The starting design was a 93-residue minibinder modelled against Immunity protein 22 from Selenomonas ruminantium.

Target sequence: MSDKCVSVFAGNLRDEDELYDYTEFRFNEDAPDDDEYDGYECVCCKDFGIDLAEVDEDFVEVIWKDGQHDLYKLLEGCSYLESFKNEIVNETDDDKMYNSAVLFYNYNYGGKKGTEKAGFTYLGTYAYEE

Starting binder: DVVEELEEEILESAADFRYEVFRNPDLPMEEIHQKYRVYKARFADELERHDDRLSRKEVKLLEYLFRKPFKEVMRRYQRYRQRRLEREERERQ

Predicted starting complex, target first:
């Protein structure tokens, strides 16, 4: 698998703060020294079964847009969109509207498209070029 | 205290980052993330210079404390870009 890919999740949340709380990689100072993830926690990752050892937080982009937007409009401004936009639009039959997205760059989630957790849906993993 | 000194450096670094990104209204998000990684690499070098005075847990805490204000800057910049794009769209209509 090329490490130049992006796993895309989109959904609807009450407000921007809820999105940032849901997707934050938090450090729990009270975690034991032998904790598998060195005290790091992410609610979104836990919900979707995303292994924190496989994700680089520096390559996660989180998008909030007030209102309701189709997928292409939602993703405007994200990194490398021109490289994968046609593929993601063509591979989703989704007429749904969204206010939130989280994108995991250089991580292949490998789950079933359409998996839903906490108001988010996994929309697939797509190759991109820098 | 080394931890307190480094926390102050984090805040100064985040202020520099904010100035750098906001002075240019047309930065693509991939470029902002690349800039963030430069700051992070510099901070990692600073943590290494204090390796003998920091526990593993303190290093992880400082990495987390570093990330927070930088992510806030990136979120604020993303909102700034969204507002600008919306304004440009209204002007075309």
């Amino acid at each position: 698998m090329s490490d130049k890919c992006v796993s895309v999740f989109a959904g609807n949340l009450r407000d921007e703060d809820e999105l940032y709380d849901y997707t934050e990689f938090r450090f729990n100072e009270d975690a034991p020294d032998d904790d598998e993830y060195d005290g790091y926690e992410c609610v979104c990752c836990k919900d979707f079964g995303i292994d924190l050892a496989e994700v680089d937080e520096d390559f996660v982009e989180v998008i909030w847009k007030d209102g309701q937007h189709d997928l292409y409009k939602l993703l405007e401004g994200c990194s490398y969109l021109e490289s994968f936009k046609n593929e993601i639009v063509n591979e989703t039959d989704d007429d749904k509207m969204y206010n939130s997205a989280v994108l995991f760059y250089n991580y292949n989630y490998g789950g079933k498209k359409g998996t839903e957790k906490a108001g988010f849906t996994y929309l697939g993993t797509y190759a991109y070029e820098e | 205290d080394v931890v307190e000194e480094l926390e102050e450096e984090i805040l100064e670094s985040a202020a520099d980052f904010r100035y750098e990104v906001f002075r240019n209204p047309d930065l693509p998000m991939e470029e902002i993330h690349q800039k963030y990684r430069v700051y992070k690499a510099r901070f990692a070098d600073e943590l290494e210079r204090h390796d003998d005075r920091l526990s593993r847990k303190e290093v992880k805490l400082l990495e987390y404390l570093f990330r927070k204000p930088f992510k806030e800057v990136m979120r604020r910049y993303q909102r700034y870009r969204q507002r600008r794009l919306e304004r440009e769209e209204r002007e075309r209509q």

The binder sat on a largely acidic surface rich in loops. Its second helix lay against the target's Asp58, Phe59, Glu61, Ser79 and Tyr80. Its third ran from the target's Phe27 loop past Glu57 to Lys73, presenting many lysines and arginines.

All structures and effects here were computed, and none was confirmed by experiment. Each mutant was made from the best design so far, called the reference, and compared with it.

## Mutant 1: F22M, V59R, Q78R

Carrying F22M, V59R and Q78R, the predicted complex appeared far more stable than the starting one. Binder Gln78, on helix 3, had only grazed the target. Arginine formed a salt bridge with the target's Glu61, hydrogen-bonded to the Val62 backbone and lay against Ile63. Its reach and charge were the likeliest explanation, since the other changed positions made no lasting contact. This mutant became the reference.

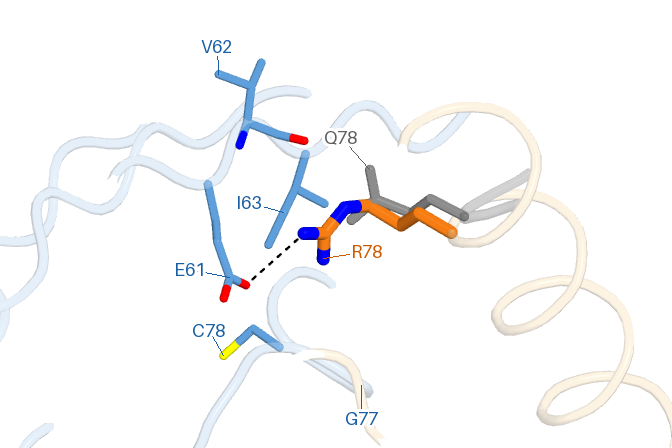
Q78R near the target's Glu61, Val62 and Ile63, with the old side chain gray, the new one orange and target residues blue. Here and below, any dashes link polar atoms that lie close in one sampled model; the description keeps to bonds found in a majority of the models.

## Mutant 2: E30Q, H33G, Q82I

Versus the reference, the mutant with E30Q, H33G and Q82I was predicted to be a much weaker binder. On helix 2, Gln30 kept most of glutamate's contacts, but glycine gave up His33's hold on the target's Asp58 and Glu61 and may also have loosened the helix. Binder Ile82 touched the target's Lys65 but could not reproduce glutamine's hydrogen bond to the Trp64 backbone.

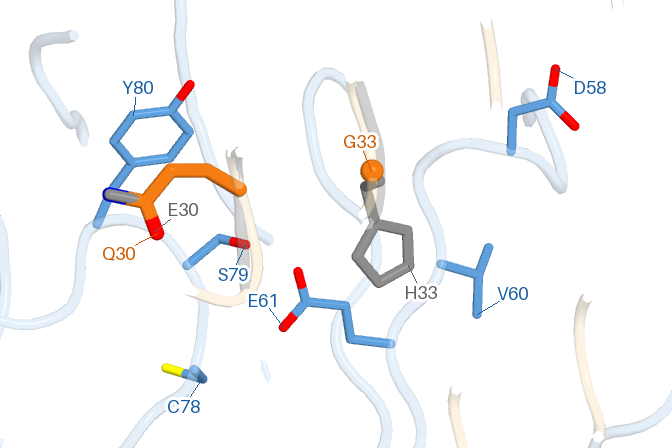
E30Q and H33G beside the target's Asp58, Glu61, Ser79 and Tyr80.

## Mutant 3: R37H, E63A, Y64F

For R37H, E63A and Y64F together, the computed consequence was a large loss in complex formation. The shorter binder His37 missed arginine's hydrogen bond to the target's Asp58 backbone. Binder Phe64 stayed against the target's Arg26 and Phe27 but, lacking a hydroxyl, lost the bond to Glu24. Either could have mattered, while binder position 63 remained peripheral.

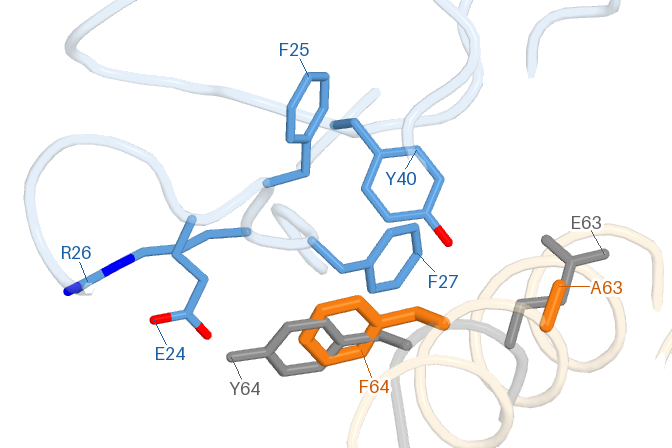
Y64F and E63A near the target's Glu24, Arg26, Phe27 and Tyr40.

## Mutant 4: H33K, R67F, R75Y

With H33K, R67F and R75Y, the complex was expected to form far less readily. No reliable placement emerged, so the new contacts were unknown. In the reference, binder Arg67 had paired with the target's Glu57 and hydrogen-bonded to Tyr40 and the Phe25 backbone. Phenylalanine can do neither, although the other changes, which faced the target's Glu61 and Tyr20, may also have contributed.

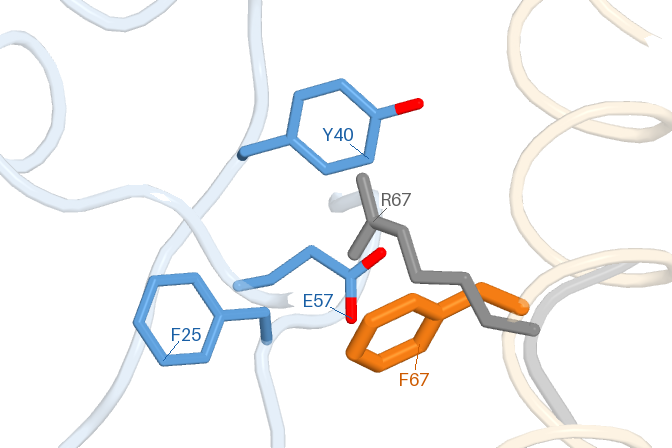
R67F, laid onto the reference's pose, by the target's Phe25, Tyr40 and Glu57.

## Mutant 5: E30Q, K40L, M74L

Carrying E30Q, K40L and M74L, the modelled complex appeared more stable than the reference. Binder Gln30 preserved glutamate's contacts with the target's Ser79 and Tyr80 while removing a negative charge, plausibly helpful against an acidic partner. Binder Leu40 rested against the target's Asp58, giving up lysine's salt bridges, and binder Arg67 picked up a bridge to that aspartate. Leu74 stayed off the interface. No single change could be credited, and all three were carried into the new reference.

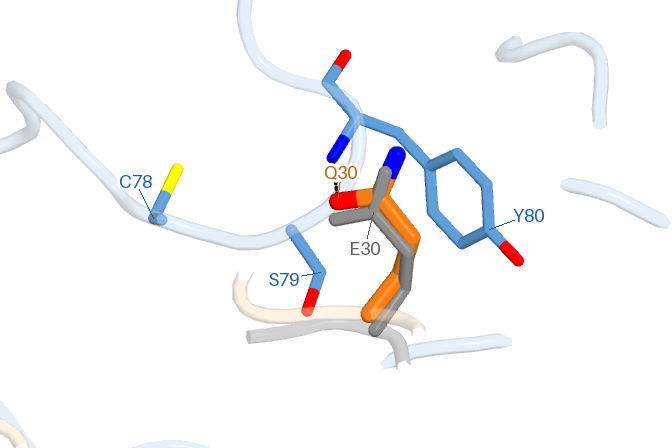
E30Q beside the target's Cys78, Ser79 and Tyr80.

## Mutant 6: L61V, Y77R, Q82I

The L61V, Y77R and Q82I mutant was predicted to bind much more weakly than the reference. Binder Val61 still met the target's Phe27 and Glu29, and position 77 made no lasting contact. As in mutant 2, isoleucine removed binder Gln82's hydrogen bond to the target's Trp64 backbone, making it a recurring suspect.

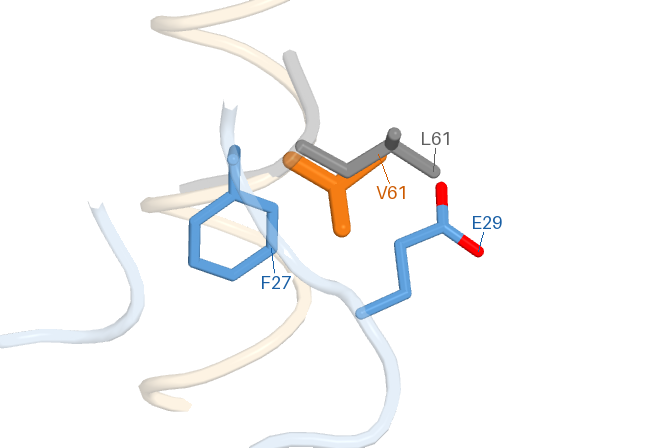
L61V against the target's Phe27 and Glu29.

## Mutant 7: Q34K, K35I, L61V

Combining Q34K, K35I and L61V made essentially no predicted difference, and the reference stayed. Binder Lys34 only brushed the target, Ile35 stayed clear, and Val61 kept leucine's partners. A smaller hydrophobic side chain seemed sufficient there, pointing to Y77R or Q82I in the previous loss.

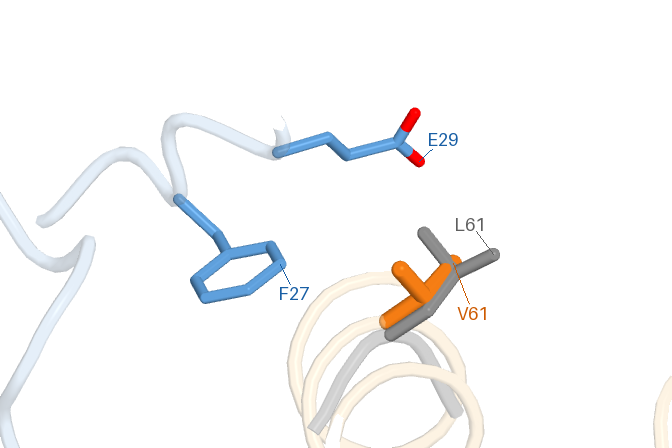
L61V with the target's Phe27 and Glu29 alongside.

## Mutant 8: E63D, R79K, E86V

After E63D, R79K and E86V, the complex was expected to form less readily. Binder Lys79 retained arginine's salt bridge to the target's Glu16, and Asp63 remained marginal. Binder Val86 lost glutamate's bridge to the target's Lys65, the most visible cost, though not necessarily the cause.

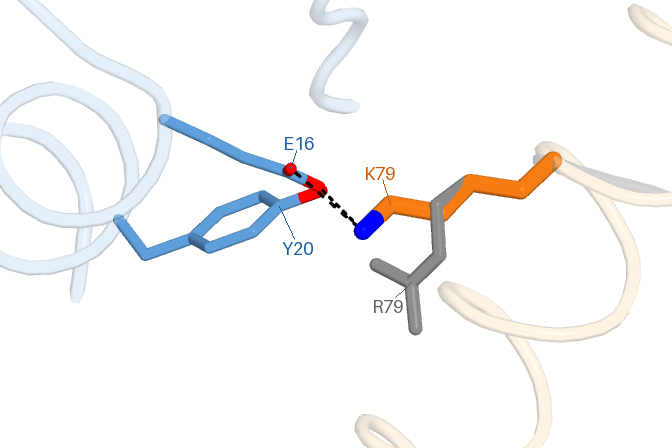
R79K near the target's Glu16 and Tyr20.

## Mutant 9: L47V, L61V, E63V

Carrying L47V, L61V and E63V, the predicted complex appeared about as stable as the reference, which was retained. Binder position 47 lay away from the target, and Val61 again met the target's Phe27 and Glu29. Binder Val63 lost only a glancing touch with the target's Tyr40, suggesting that glutamate had contributed little.

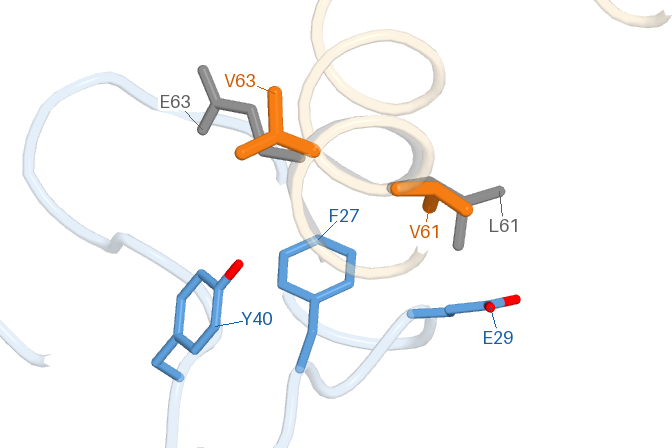
L61V and E63V near the target's Phe27, Glu29 and Tyr40.

## Mutant 10: Q30V, K60V, R79Q

Versus the reference, the Q30V, K60V and R79Q mutant was a far weaker binder in the prediction. Binder Lys60 had both lain against the target's Phe27 and paired with Asp38, whereas valine offered only the nonpolar part. Binder Val30 lost the hydrogen bonds to the target's Ser79 and Tyr80, and Gln79 reduced the Glu16 salt bridge to a hydrogen bond. These polar losses may have added up.

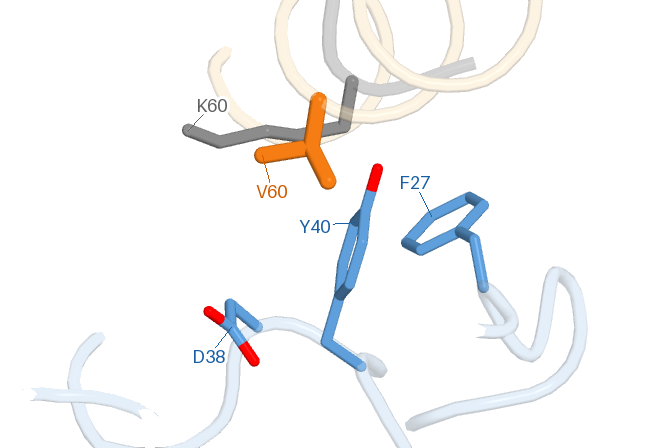
K60V among the target's Phe27, Asp38 and Tyr40.

## Mutant 11: Q30W, R37Q, Q82M

For Q30W, R37Q and Q82M, the computed result was a large loss. Binder Trp30 lost the hydrogen bond to the target's Tyr80 backbone, Gln37 let go of the target's Asp58, and Met82 could not bond to the target's Trp64 backbone. Each change removed a bond to the target's main chain, so the blame could not be divided.

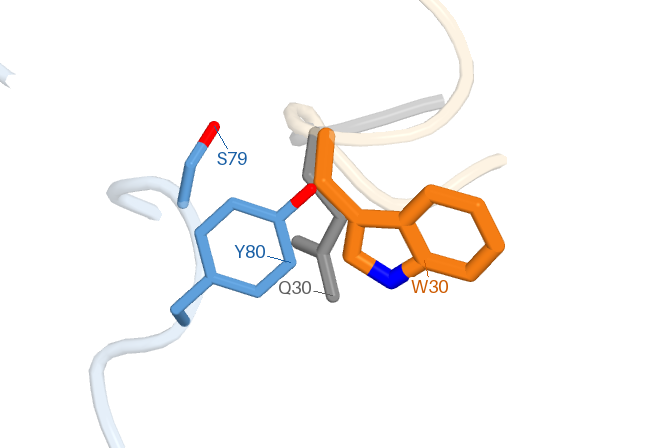
Q30W beside the target's Ser79 and Tyr80.

## Mutant 12: R56N, K71M, R75L

With R56N, K71M and R75L, the complex was predicted to form much less readily. Binder Asn56 lost arginine's links to the target's Asp33 and Asp38, and Met71 lost lysine's bridge to the target's Glu57. Leu75 still touched the target's Tyr20. Stripping positive charge from helix 3 probably suited this acidic surface poorly.

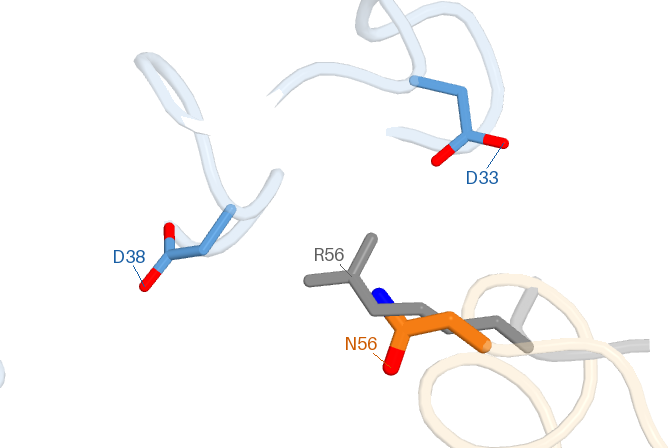
R56N near the target's Asp33 and Asp38.

## Mutant 13: R37K, Y64V, Q82W

Carrying R37K, Y64V and Q82W, the modelled complex appeared less stable than the reference. Binder Lys37 gained salt bridges to the target's Asp56 and Asp58 but lost arginine's backbone bond. Val64 no longer reached the target's Glu24 or Arg26, and Trp82 traded the bond to the target's Trp64 for contact with Lys65 and Asp66. The new charge pairs apparently did not compensate.

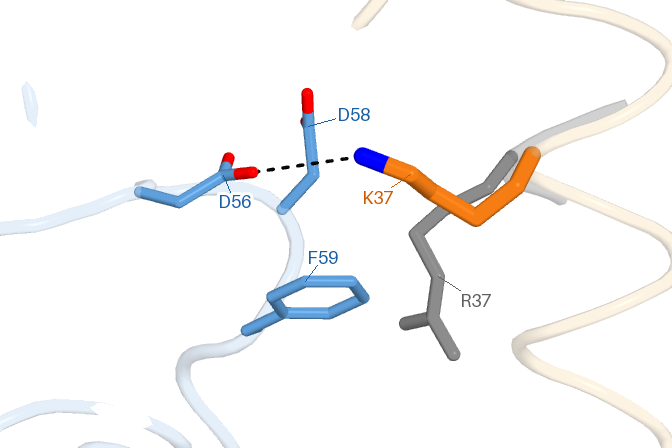
R37K near the target's Asp56, Asp58 and Phe59.

## Mutant 14: R37K, K60M, R75W

The R37K, K60M and R75W mutant was expected to bind far more weakly than the reference. Binder Lys37 behaved as before, and Trp75 spread across the target's Glu16, Leu19, Tyr20 and Val62. Binder Met60 stayed against the target's Phe27 but lost the Asp38 bridge, as valine had, hinting that the charge mattered.

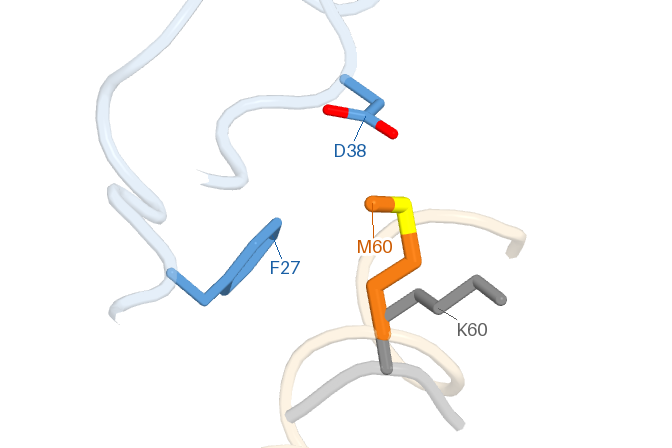
K60M against the target's Phe27 and Asp38.

## Mutant 15: H33G, P69A, R78Q

Together, H33G, P69A and R78Q brought a predicted loss in complex formation. Restoring binder Gln78 removed the contacts with the target's Glu61 and Ile63, and Gly33 also left Glu61. Position 69 made no lasting contact. The result fitted a role for Arg78 in mutant 1, without isolating it.

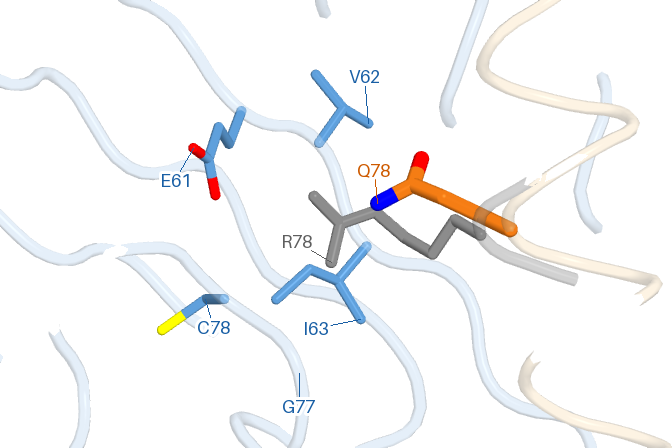
R78Q near the target's Glu61, Val62 and Ile63.

## Mutant 16: Y64F, R78W, E86V

After Y64F, R78W and E86V, the complex was expected to form about as readily, and the reference stayed. Binder Trp78 lost the bridge to the target's Glu61 but covered Ile63, Gly77 and Cys78 and hydrogen-bonded to the Trp64 backbone. Binder Phe64 lost its link to the target's Glu24, and Val86 its link to Lys65. Either those links were dispensable or tryptophan offset them, leaving R37H the stronger suspect in mutant 3 and mutant 8 unexplained.

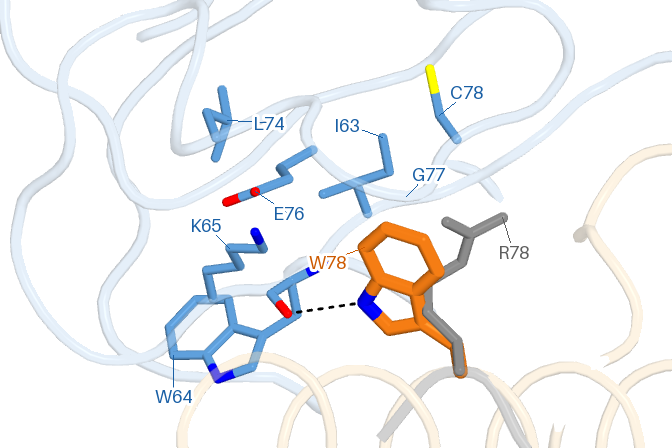
R78W among the target's Ile63, Trp64, Gly77 and Cys78.

## Mutant 17: H33L, Y36I, R67T

Carrying H33L, Y36I and R67T, the predicted complex appeared far less stable, and the binder could not be placed with confidence. In the reference, binder His33 had touched the target's Glu61, Tyr36 had hydrogen-bonded to Asp58, and Arg67 had bridged Glu57 and Asp58. Mutant 4, which also lacked a clear placement, likewise replaced His33 and Arg67.

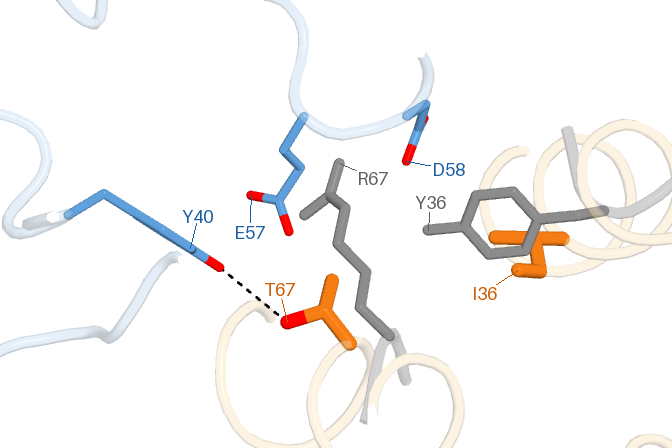
R67T and Y36I near the target's Tyr40, Glu57 and Asp58.

## What the target wanted

Mutant 5 was the best overall, carrying F22M, E30Q, K40L, V59R, M74L and Q78R. It was predicted to bind far better than the start, with a confidently modelled interface.

Final binder: DVVEELEEEILESAADFRYEVMRNPDLPMQEIHQKYRVYLARFADELERHDDRLSRKERKLLEYLFRKPFKEVLRRYRRYRQRRLEREERERQ

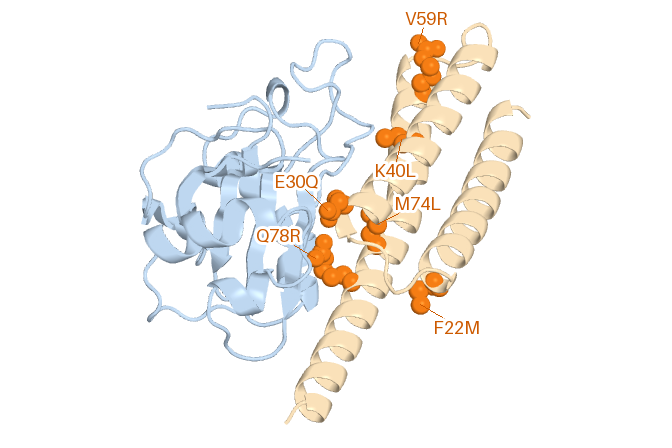
The final complex, with the target pale blue, the binder pale orange and side chains that differ from the start as orange spheres.

Because changes came in groups, the preferences remained inferences. The predictions favored long, positive binder side chains facing the target's acidic loops: Arg56 and Lys60 at Asp38, Arg67 and Lys71 at Glu57, and Arg37 at Asp58. They also favored His33 against the target's Glu61, and glutamines at binder positions 30 and 82 that could hydrogen-bond to the target's backbone.

Binder position 78 suited a large side chain reaching the target's Ile63, either arginine or tryptophan. Beside the target's Phe27, position 61 accepted leucine or valine, and position 64 seemed to prefer an aromatic ring. The predictions disfavored neutralizing the basic anchors, putting glycine at position 33, and replacing Gln82 with a hydrophobic residue.